# Substitutions in an antibody against Bacillus Hfq

Hfq is an RNA-binding protein, here from Bacillus. The site addressed by this antibody Fv spans several strands, neighbouring loops and helical segments, with leucines and tyrosines lying among polar and charged groups.

Target sequence: MEETKLKVLQKERNRNRNRNRNTVSLQEKLLQEAMQEKKNVTLILLKGFHIKGTIQGYDLYSILIEAEGKQQLVYKHAISTIRF

Starting antibody: VH: QVQLVQSGAEVKKPGASVKVSCKASGYTFKNHHMSWVRQAPGQGIEWMGWILPLVDHTNYAQKVQGRVTMTTDRSTSTAYMDLRSLRSDDTAVYYCARGPRMVFPDGGESPAFDVWGQGTTVTVSS VL: DVVMTQSPLSLPVTLGQPASISCRSSQSLLHEQYGNLLNWFQQRPGQSPRRLIYKVSNRASGVPDRFSGSGSGTDFTLKISRVEAEDVGFYYCMQSLTLPLTFGGGTKVEIK

Computed backbone of the complex, before any changes:
């Protein structure tokens, strides 16, 4: 009984971790899809500025976005929301 | 075949500046961050910052912020690190190292710091 | 900044014997998409560093299979199954999760 209860709690923790990984994987997939399809996206910055443009590239730390013919590198730490 | 070749050793006095070059070959220079790190004698390795040549965007470590300028020349595939107001504790071997590649529509990722330059010794002495 | 602490600082080893180097980070290095972003570098005497291991356990091209990495979260280990003469030098861990990138203090491996 005690071991069964413990295994259920561990399974719930593992399911929650996997769900979070899948969410982040879906976000990575959305970045890749938006870039490949040249979608207009909106980056909402922590300071409240909005940048509308097309994602040209990204890495672990940043997103390269083209807006109004100019490319700029925006660090993910400065972004609150990406609207696809 | 991917190669980073740095400029030669420098001896400087306190208060001077030094500019170290790093010529890259064998890959698409503009698409990778170029990192600069340093290693003081008998000490560990310190990351100074990096630059993405595609857009000339820099990120500097706080310890050297205000004294360092990193630039590139895309036509020669060369990165530069200029450190000003030199002090004796800036004595170190300075390395360039290839940073991560941006993910583009054509794909392609590479692990960070997979290629290093040979190092440039900078000695600051009175 | 993420502090990286290595132990031991000095590791004398007999040829053909195993060596083990510990690296501890001040915070978890787990990235939700990419796993633990912990790297190992080797610096032979008089040479620039070279990458041995990335993402904890992936050997870089040309690195012999006697080198292996393990660990997760905040605790990581580099192992050399049988130390050879060319393995003498310094070993550094590095976290690549967040800027600034930070290195451990290094471990000197030498033949006793």
């Amino acid at each position: 009984m005690e071991e069964t209860k413990l295994k259920v709690l561990q399974k719930e923790r593992n399911r929650n971790r996997n769900r979070n990984r899948n969410t982040v994987s879906l976000q990575e997939k959305l970045l890749q899809e938006a870039m490949q399809e040249k979608k207009n996206v909106t980056l909402i910055l922590l300071k409240g500025f909005h940048i509308k443009g097309t994602i040209q590239g990204y890495d672990l730390y940043s997103i390269l976005i083209e807006a109004e013919g100019k490319q700029q590198l925006v660090y993910k730490h400065a972004i609150s929301t990406i609207r696809f | 075949q991917v190669q980073l070749v740095q400029s030669g050793a420098e001896v400087k006095k306190p208060g001077a500046s030094v500019k170290v070059s790093c010529k890259a070959s064998g890959y698409t220079f503009k698409n990778h961050h170029m990192s600069w790190v340093r290693q003081a004698p008998g000490q560990g390795i310190e990351w100074m910052g990096w630059i993405l040549p595609l857009v000339d965007h820099t990120n500097y470590a706080q310890k050297v912020q205000g004294r360092v300028t990193m630039t590139t020349d895309r036509s020669t595939s060369t990165a530069y690190m200029d450190l000003r107001s030199l002090r004796s504790d800036d004595t170190a071997v300075y390395y360039c190292a290839r940073g991560p590649r941006m993910v583009f529509p054509d794909g392609g990722e590479s692990p960070a710091f997979d290629v290093w330059g040979q190092g440039t010794t900078v000695t600051v002495s009175s | 900044d993420v502090v990286m602490t290595q132990s031991p600082l000095s590791l004398p080893v007999t040829l053909g014997q195993p060596a083990s180097i510990s690296c501890r980070s001040s915070q978890s290095l787990l990235h939700e998409q990419y796993g633990n972003l912990l790297n190992w570098f080797q610096q032979r005497p008089g040479q620039s560093p070279r990458r041995l291991i990335y993402k904890v356990s992936n050997r870089a091209s040309g690195v012999p299979d006697r080198f292996s990495g393990s660990g997760s979260g905040t605790d990581f280990t580099l192992k050399i199954s049988r130390v050879e003469a060319e393995d003498v030098g310094f070993y550094y861990c590095m976290q690549s999760l967040t800027l600034p990138l930070t290195f451990g203090g290094g471990t000197k491996v030498e033949i006793k």

Residues are numbered sequentially along each chain, not by an antibody convention. All structures and binding outcomes are computed from predicted complexes rather than measured.

## Trial 1: heavy-chain L54D

Predicted affinity decreases with heavy-chain L54D. In the parent, meaning the best design so far, this CDR-H2 leucine only grazes target Leu64 and Gln71. The aspartate variant yields no reliable pose, so its contacts are unknown, although a charge beside a target leucine is plausibly costly. Leucine stays.

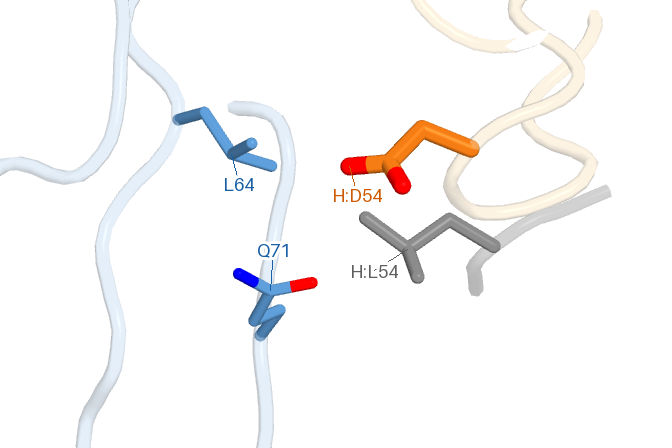
Heavy-chain L54D, with the old side chain in gray, the new one in orange, and target Leu64 and Gln71 in blue. Only one of the repeated predictions is pictured each time, with dashes for its possible hydrogen bonds; only those that persist from model to model count as bonds in the text.

## Trial 2: heavy-chain L52K

Heavy-chain L52K sends computed binding down sharply. The parent's CDR-H2 leucine rests against target Leu73, whereas the lysine variant cannot be placed with confidence. The likely cost is that of putting a charged group at a hydrophobic contact. The substitution is dropped.

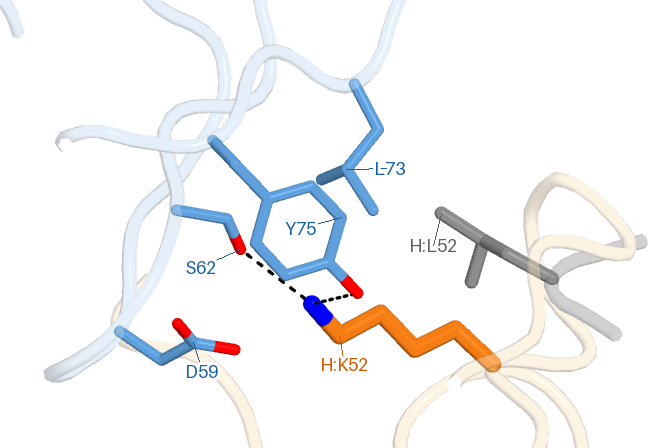
Heavy-chain L52K with target Asp59, Ser62, Leu73 and Tyr75.

## Trial 3: heavy-chain L52M + light-chain S96G

Predicted affinity is essentially unchanged by heavy-chain L52M + light-chain S96G. Methionine remains nonpolar but only brushes target Leu73. In CDR-L3, glycine preserves serine's hydrogen bond to target Tyr61, which is made through the backbone, and light-chain Leu101 gains contact with the same tyrosine. The substitutions may each be neutral or may cancel, and neither is kept.

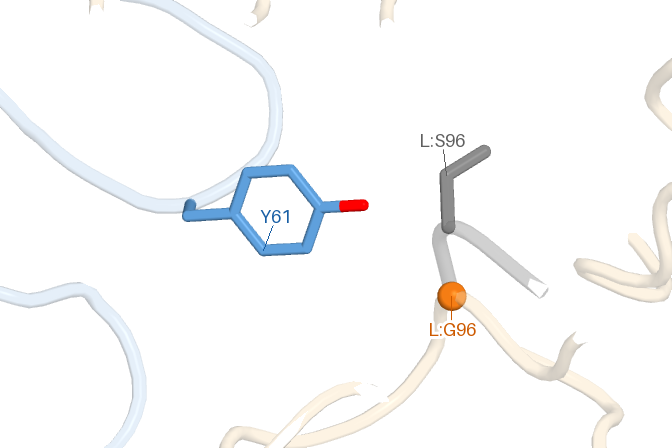
Light-chain S96G with target Tyr61.

## Trial 4: heavy-chain V103A

Computed binding goes up with heavy-chain V103A. Like valine, this CDR-H3 alanine lies against target Tyr58 and makes a backbone-to-backbone hydrogen bond with it. Further along the loop, heavy-chain Glu109 gains contact with target Asp59 and a hydrogen bond to the backbone of target Leu60. The smaller side chain may let the loop settle more favorably. This variant becomes the parent.

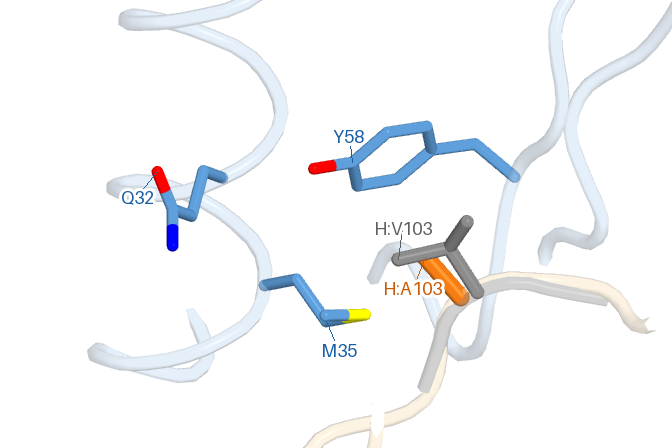
Heavy-chain V103A with target Gln32, Met35 and Tyr58.

## Trial 5: heavy-chain H32Y + P100L

With heavy-chain H32Y + P100L, predicted affinity increases. The CDR-H3 proline scarcely reaches target Tyr61, while leucine spreads across target Asp59, Leu60 and Tyr61. Neither histidine nor tyrosine at the CDR-H1 position makes a lasting target contact.

Elsewhere, heavy-chain Glu109 gains packing with target Leu60, and light-chain Gln33 hydrogen-bonds to target Ser25. Heavy-chain Met102 leaves target Leu73, and light-chain Leu99 leaves target Tyr75. The new leucine's nonpolar surface offers a plausible explanation, but the pairing prevents crediting either substitution alone. Both are carried forward.

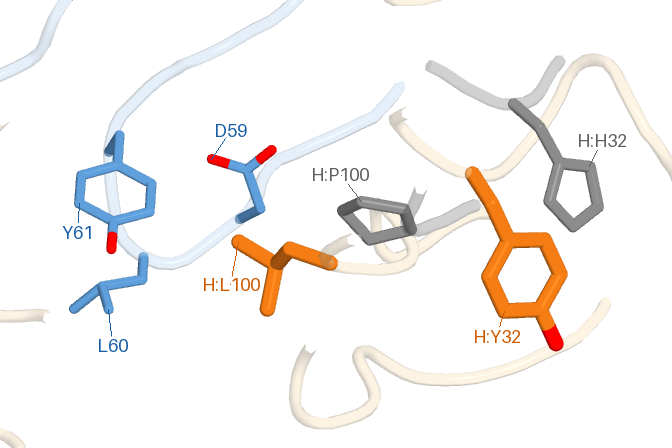
Heavy-chain H32Y + P100L with target Asp59, Leu60 and Tyr61.

## Trial 6: heavy-chain L54H

Heavy-chain L54H increases predicted affinity. Where leucine skims target Leu64, histidine packs against it and hydrogen-bonds to target Gln71. Heavy-chain Val55 and Phe104 also close on target Leu64, although heavy-chain Leu100 loses target Leu60 and heavy-chain Glu109 approaches the like charge of target Asp59.

Histidine probably suits this mixed surface because it supplies both a flat ring and a polar group, without the full charge of the earlier aspartate. It joins the parent.

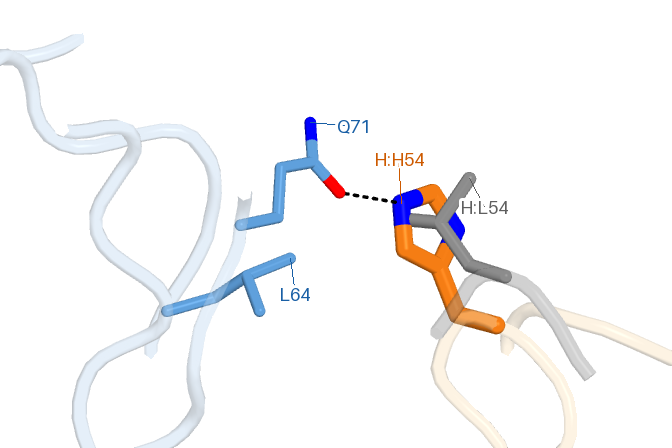
Heavy-chain L54H with target Leu64 and Gln71.

## Trial 7: light-chain L99P

Light-chain L99P makes computed binding go up. Both leucine and proline contact target Tyr61 from CDR-L3, so the differences appear elsewhere. Light-chain Tyr34 gains packing with target Glu28 and a hydrogen bond to the backbone of target Leu60, a residue that heavy-chain Leu100 touches again. Target Asp59 loses its hydrogen bond with heavy-chain His33 but is relieved of the nearby charge of heavy-chain Glu109.

Proline's restricted backbone may favor a better seating of the surrounding loops. The substitution is retained.

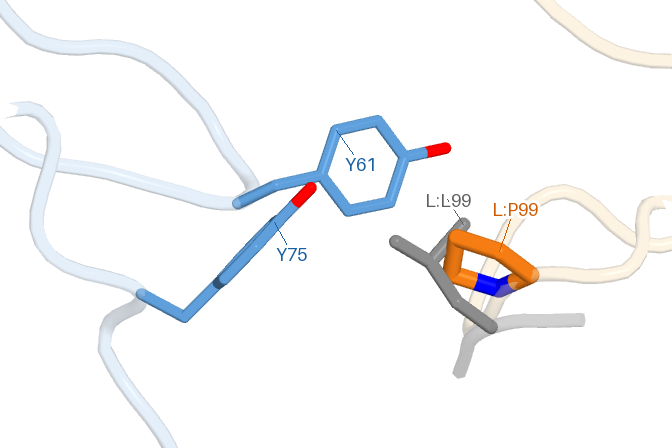
Light-chain L99P with target Tyr61 and Tyr75.

## Trial 8: heavy-chain A103V

Predicted affinity decreases greatly when heavy-chain A103V restores valine. The packing and backbone bond with target Tyr58 survive, but light-chain Tyr34 loses its packing with target Glu28 and its bond to the target Leu60 backbone. Together with trial 4, this suggests that valine's branched bulk disturbs the fit beyond its own neighbours. Alanine stays.

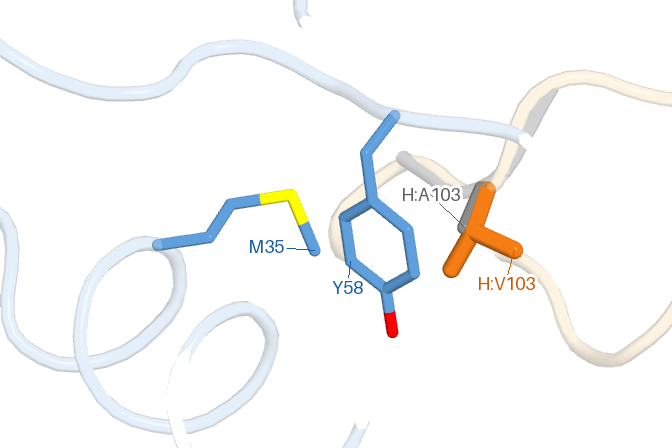
Heavy-chain A103V with target Met35 and Tyr58.

## Trial 9: light-chain S96I

Computed binding goes down steeply with light-chain S96I. The backbone bond to target Tyr61 persists, and heavy-chain His33 regains its bond to target Asp59. However, heavy-chain Leu100 and Glu109 lose their packing against that aspartate, and heavy-chain Pro105 parts from target Met35. Since glycine is tolerated in trial 3, a reasonable inference is that the larger isoleucine displaces CDR-H3. The parent keeps serine.

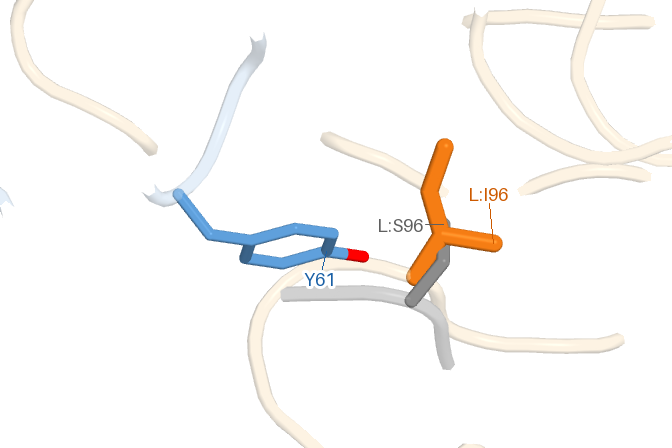
Light-chain S96I with target Tyr61.

## Trial 10: heavy-chain A103V + light-chain S96E

Heavy-chain A103V + light-chain S96E produces a large decrease in predicted affinity. The two positions keep their backbone bonds to target Tyr58 and Tyr61 respectively, but light-chain Tyr34 loses its bond to the target Leu60 backbone. Valine alone is already very costly, so glutamate's share cannot be judged. Both substitutions are discarded.

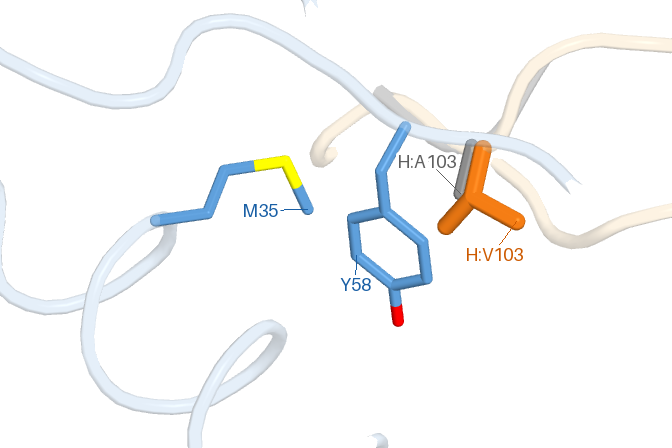
Heavy-chain A103V with target Met35 and Tyr58.

## Trial 11: heavy-chain H57F + light-chain Y34F

With heavy-chain H57F + light-chain Y34F, computed binding goes down. The CDR-H2 phenylalanine still lies against target Leu73 and Tyr75 but lacks histidine's hydrogen bond to the latter. The CDR-L1 phenylalanine still touches target Leu60 but gives up the bond to its backbone, along with the bond and packing to target Glu28. The missing polar groups probably explain the decline, though the cost cannot be divided between the two sites. The parent stands.

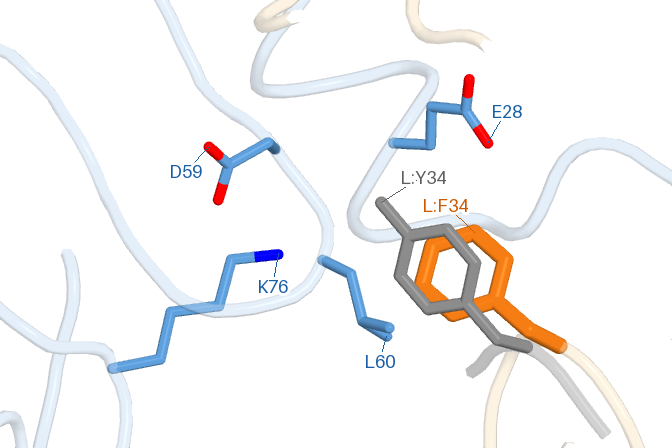
Light-chain Y34F with target Glu28, Asp59, Leu60 and Lys76.

## Trial 12: light-chain Q33E

Predicted affinity holds roughly steady with light-chain Q33E. This CDR-L1 glutamate keeps glutamine's hydrogen bond to target Ser25 and its contact with target Gln27, losing only the packing against the serine. Similar shape appears to matter more than charge here. The substitution is not adopted.

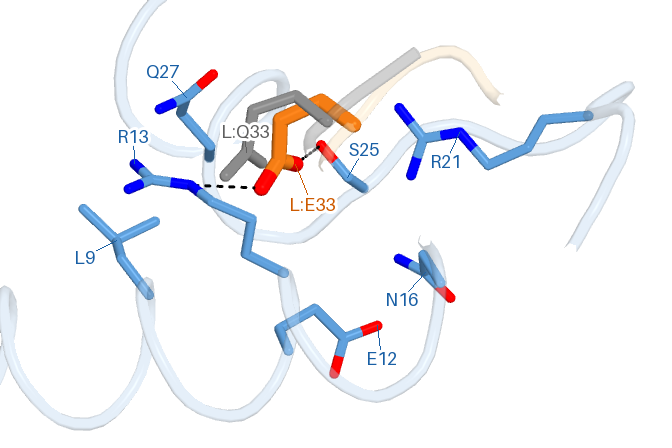
Light-chain Q33E with target residues including Arg21, Ser25 and Gln27.

## Trial 13: light-chain L30Y

Light-chain L30Y leaves computed binding about level. Neither side chain at this CDR-L1 position engages the target consistently, so the ring presumably has little to contribute. Leucine remains.

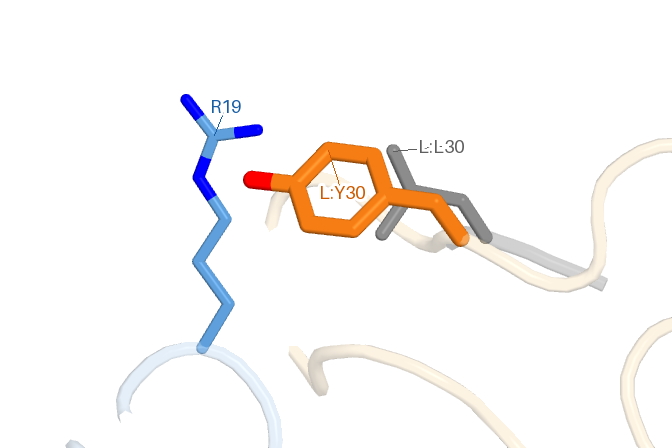
Light-chain L30Y with target Arg19.

## Trial 14: heavy-chain H33K

Predicted affinity decreases sharply with heavy-chain H33K. The parent's CDR-H1 histidine is in marginal contact with target Asp59, and lysine forms a salt bridge to it. Meanwhile, heavy-chain Glu109 loses its packing with that aspartate and its bond to the target Leu60 backbone, and the backbone of heavy-chain Pro105 loses its bond to target Gln36. The ion pair apparently cannot repay the disturbance to CDR-H3, and histidine is kept.

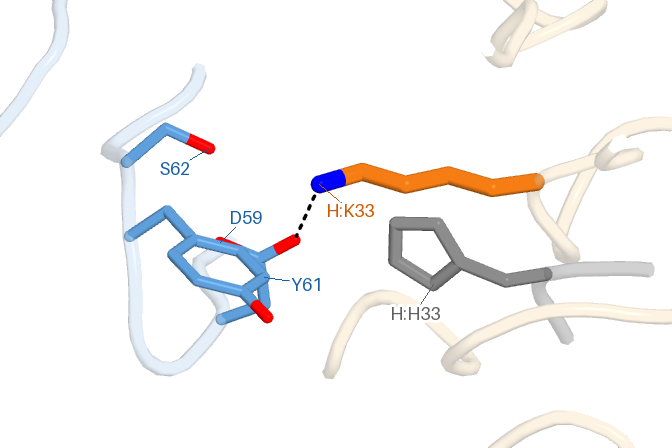
Heavy-chain H33K with target Asp59, Tyr61 and Ser62.

## Trial 15: light-chain S57L

Computed binding is little changed by light-chain S57L. Serine and leucine alike only brush target Asn20 from CDR-L2, so the added nonpolar surface seems to find no partner. Serine stays.

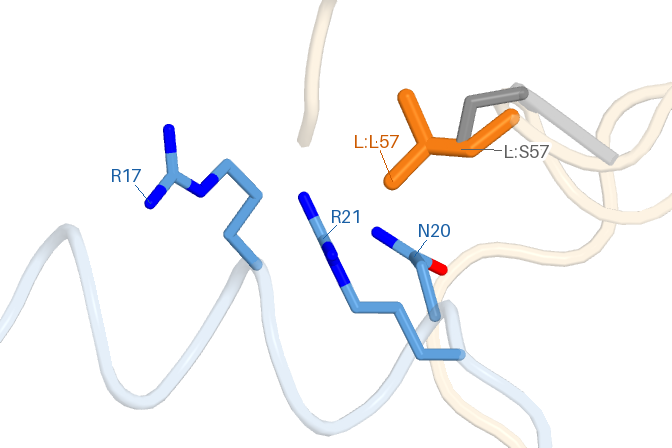
Light-chain S57L with target Arg17, Asn20 and Arg21.

## The resulting design

The best design is the one from trial 7, carrying heavy-chain H32Y + L54H + P100L + V103A and light-chain L99P. Its predicted affinity is far above that of the starting antibody, and its interface is modelled with confidence.

Final antibody: VH: QVQLVQSGAEVKKPGASVKVSCKASGYTFKNYHMSWVRQAPGQGIEWMGWILPHVDHTNYAQKVQGRVTMTTDRSTSTAYMDLRSLRSDDTAVYYCARGLRMAFPDGGESPAFDVWGQGTTVTVSS VL: DVVMTQSPLSLPVTLGQPASISCRSSQSLLHEQYGNLLNWFQQRPGQSPRRLIYKVSNRASGVPDRFSGSGSGTDFTLKISRVEAEDVGFYYCMQSLTPPLTFGGGTKVEIK

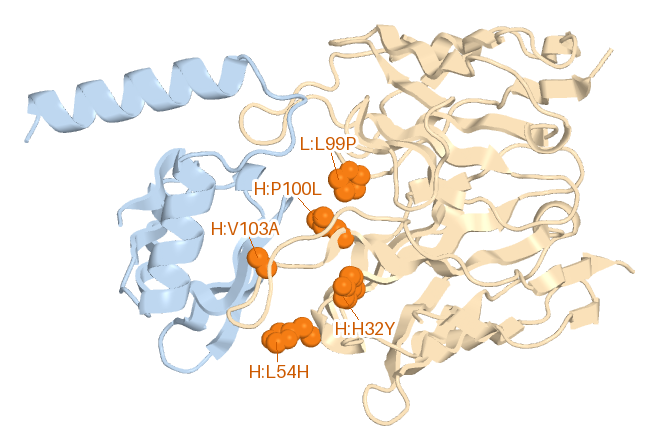
The whole final complex, with the target in pale blue, the antibody in pale orange and side chains that differ from the start as orange spheres.

## What this target wants from a binder

The predictions favor a close fit around target Gly57 through Tyr61. In the heavy chain, nonpolar Leu100, Met102 and Phe104 cover this stretch, a small Ala103 pairs its backbone with target Tyr58, and Pro105 reaches target Met35 and Gln36. Target Tyr61 is held by the rings of heavy-chain Trp50 and light-chain Pro99, and by the backbone of a small residue at light-chain position 96.

Around that core, the models prefer rings that can also hydrogen-bond: light-chain Tyr34 toward target Glu28 and Leu60, and heavy-chain His57 toward target Tyr75, though these are tested only together. Histidine is also favored at heavy-chain position 54, even though its direct contacts do not persist in the final model. Light-chain positions 30, 33 and 57 tolerate the substitutions tried.

The predictions disfavor aspartate at heavy-chain position 54, lysine at heavy-chain positions 33 and 52, and branched bulk at heavy-chain position 103 or light-chain position 96. A substitution that keeps its own contacts, or even adds a salt bridge, can still lower predicted affinity when neighbouring loops lose theirs.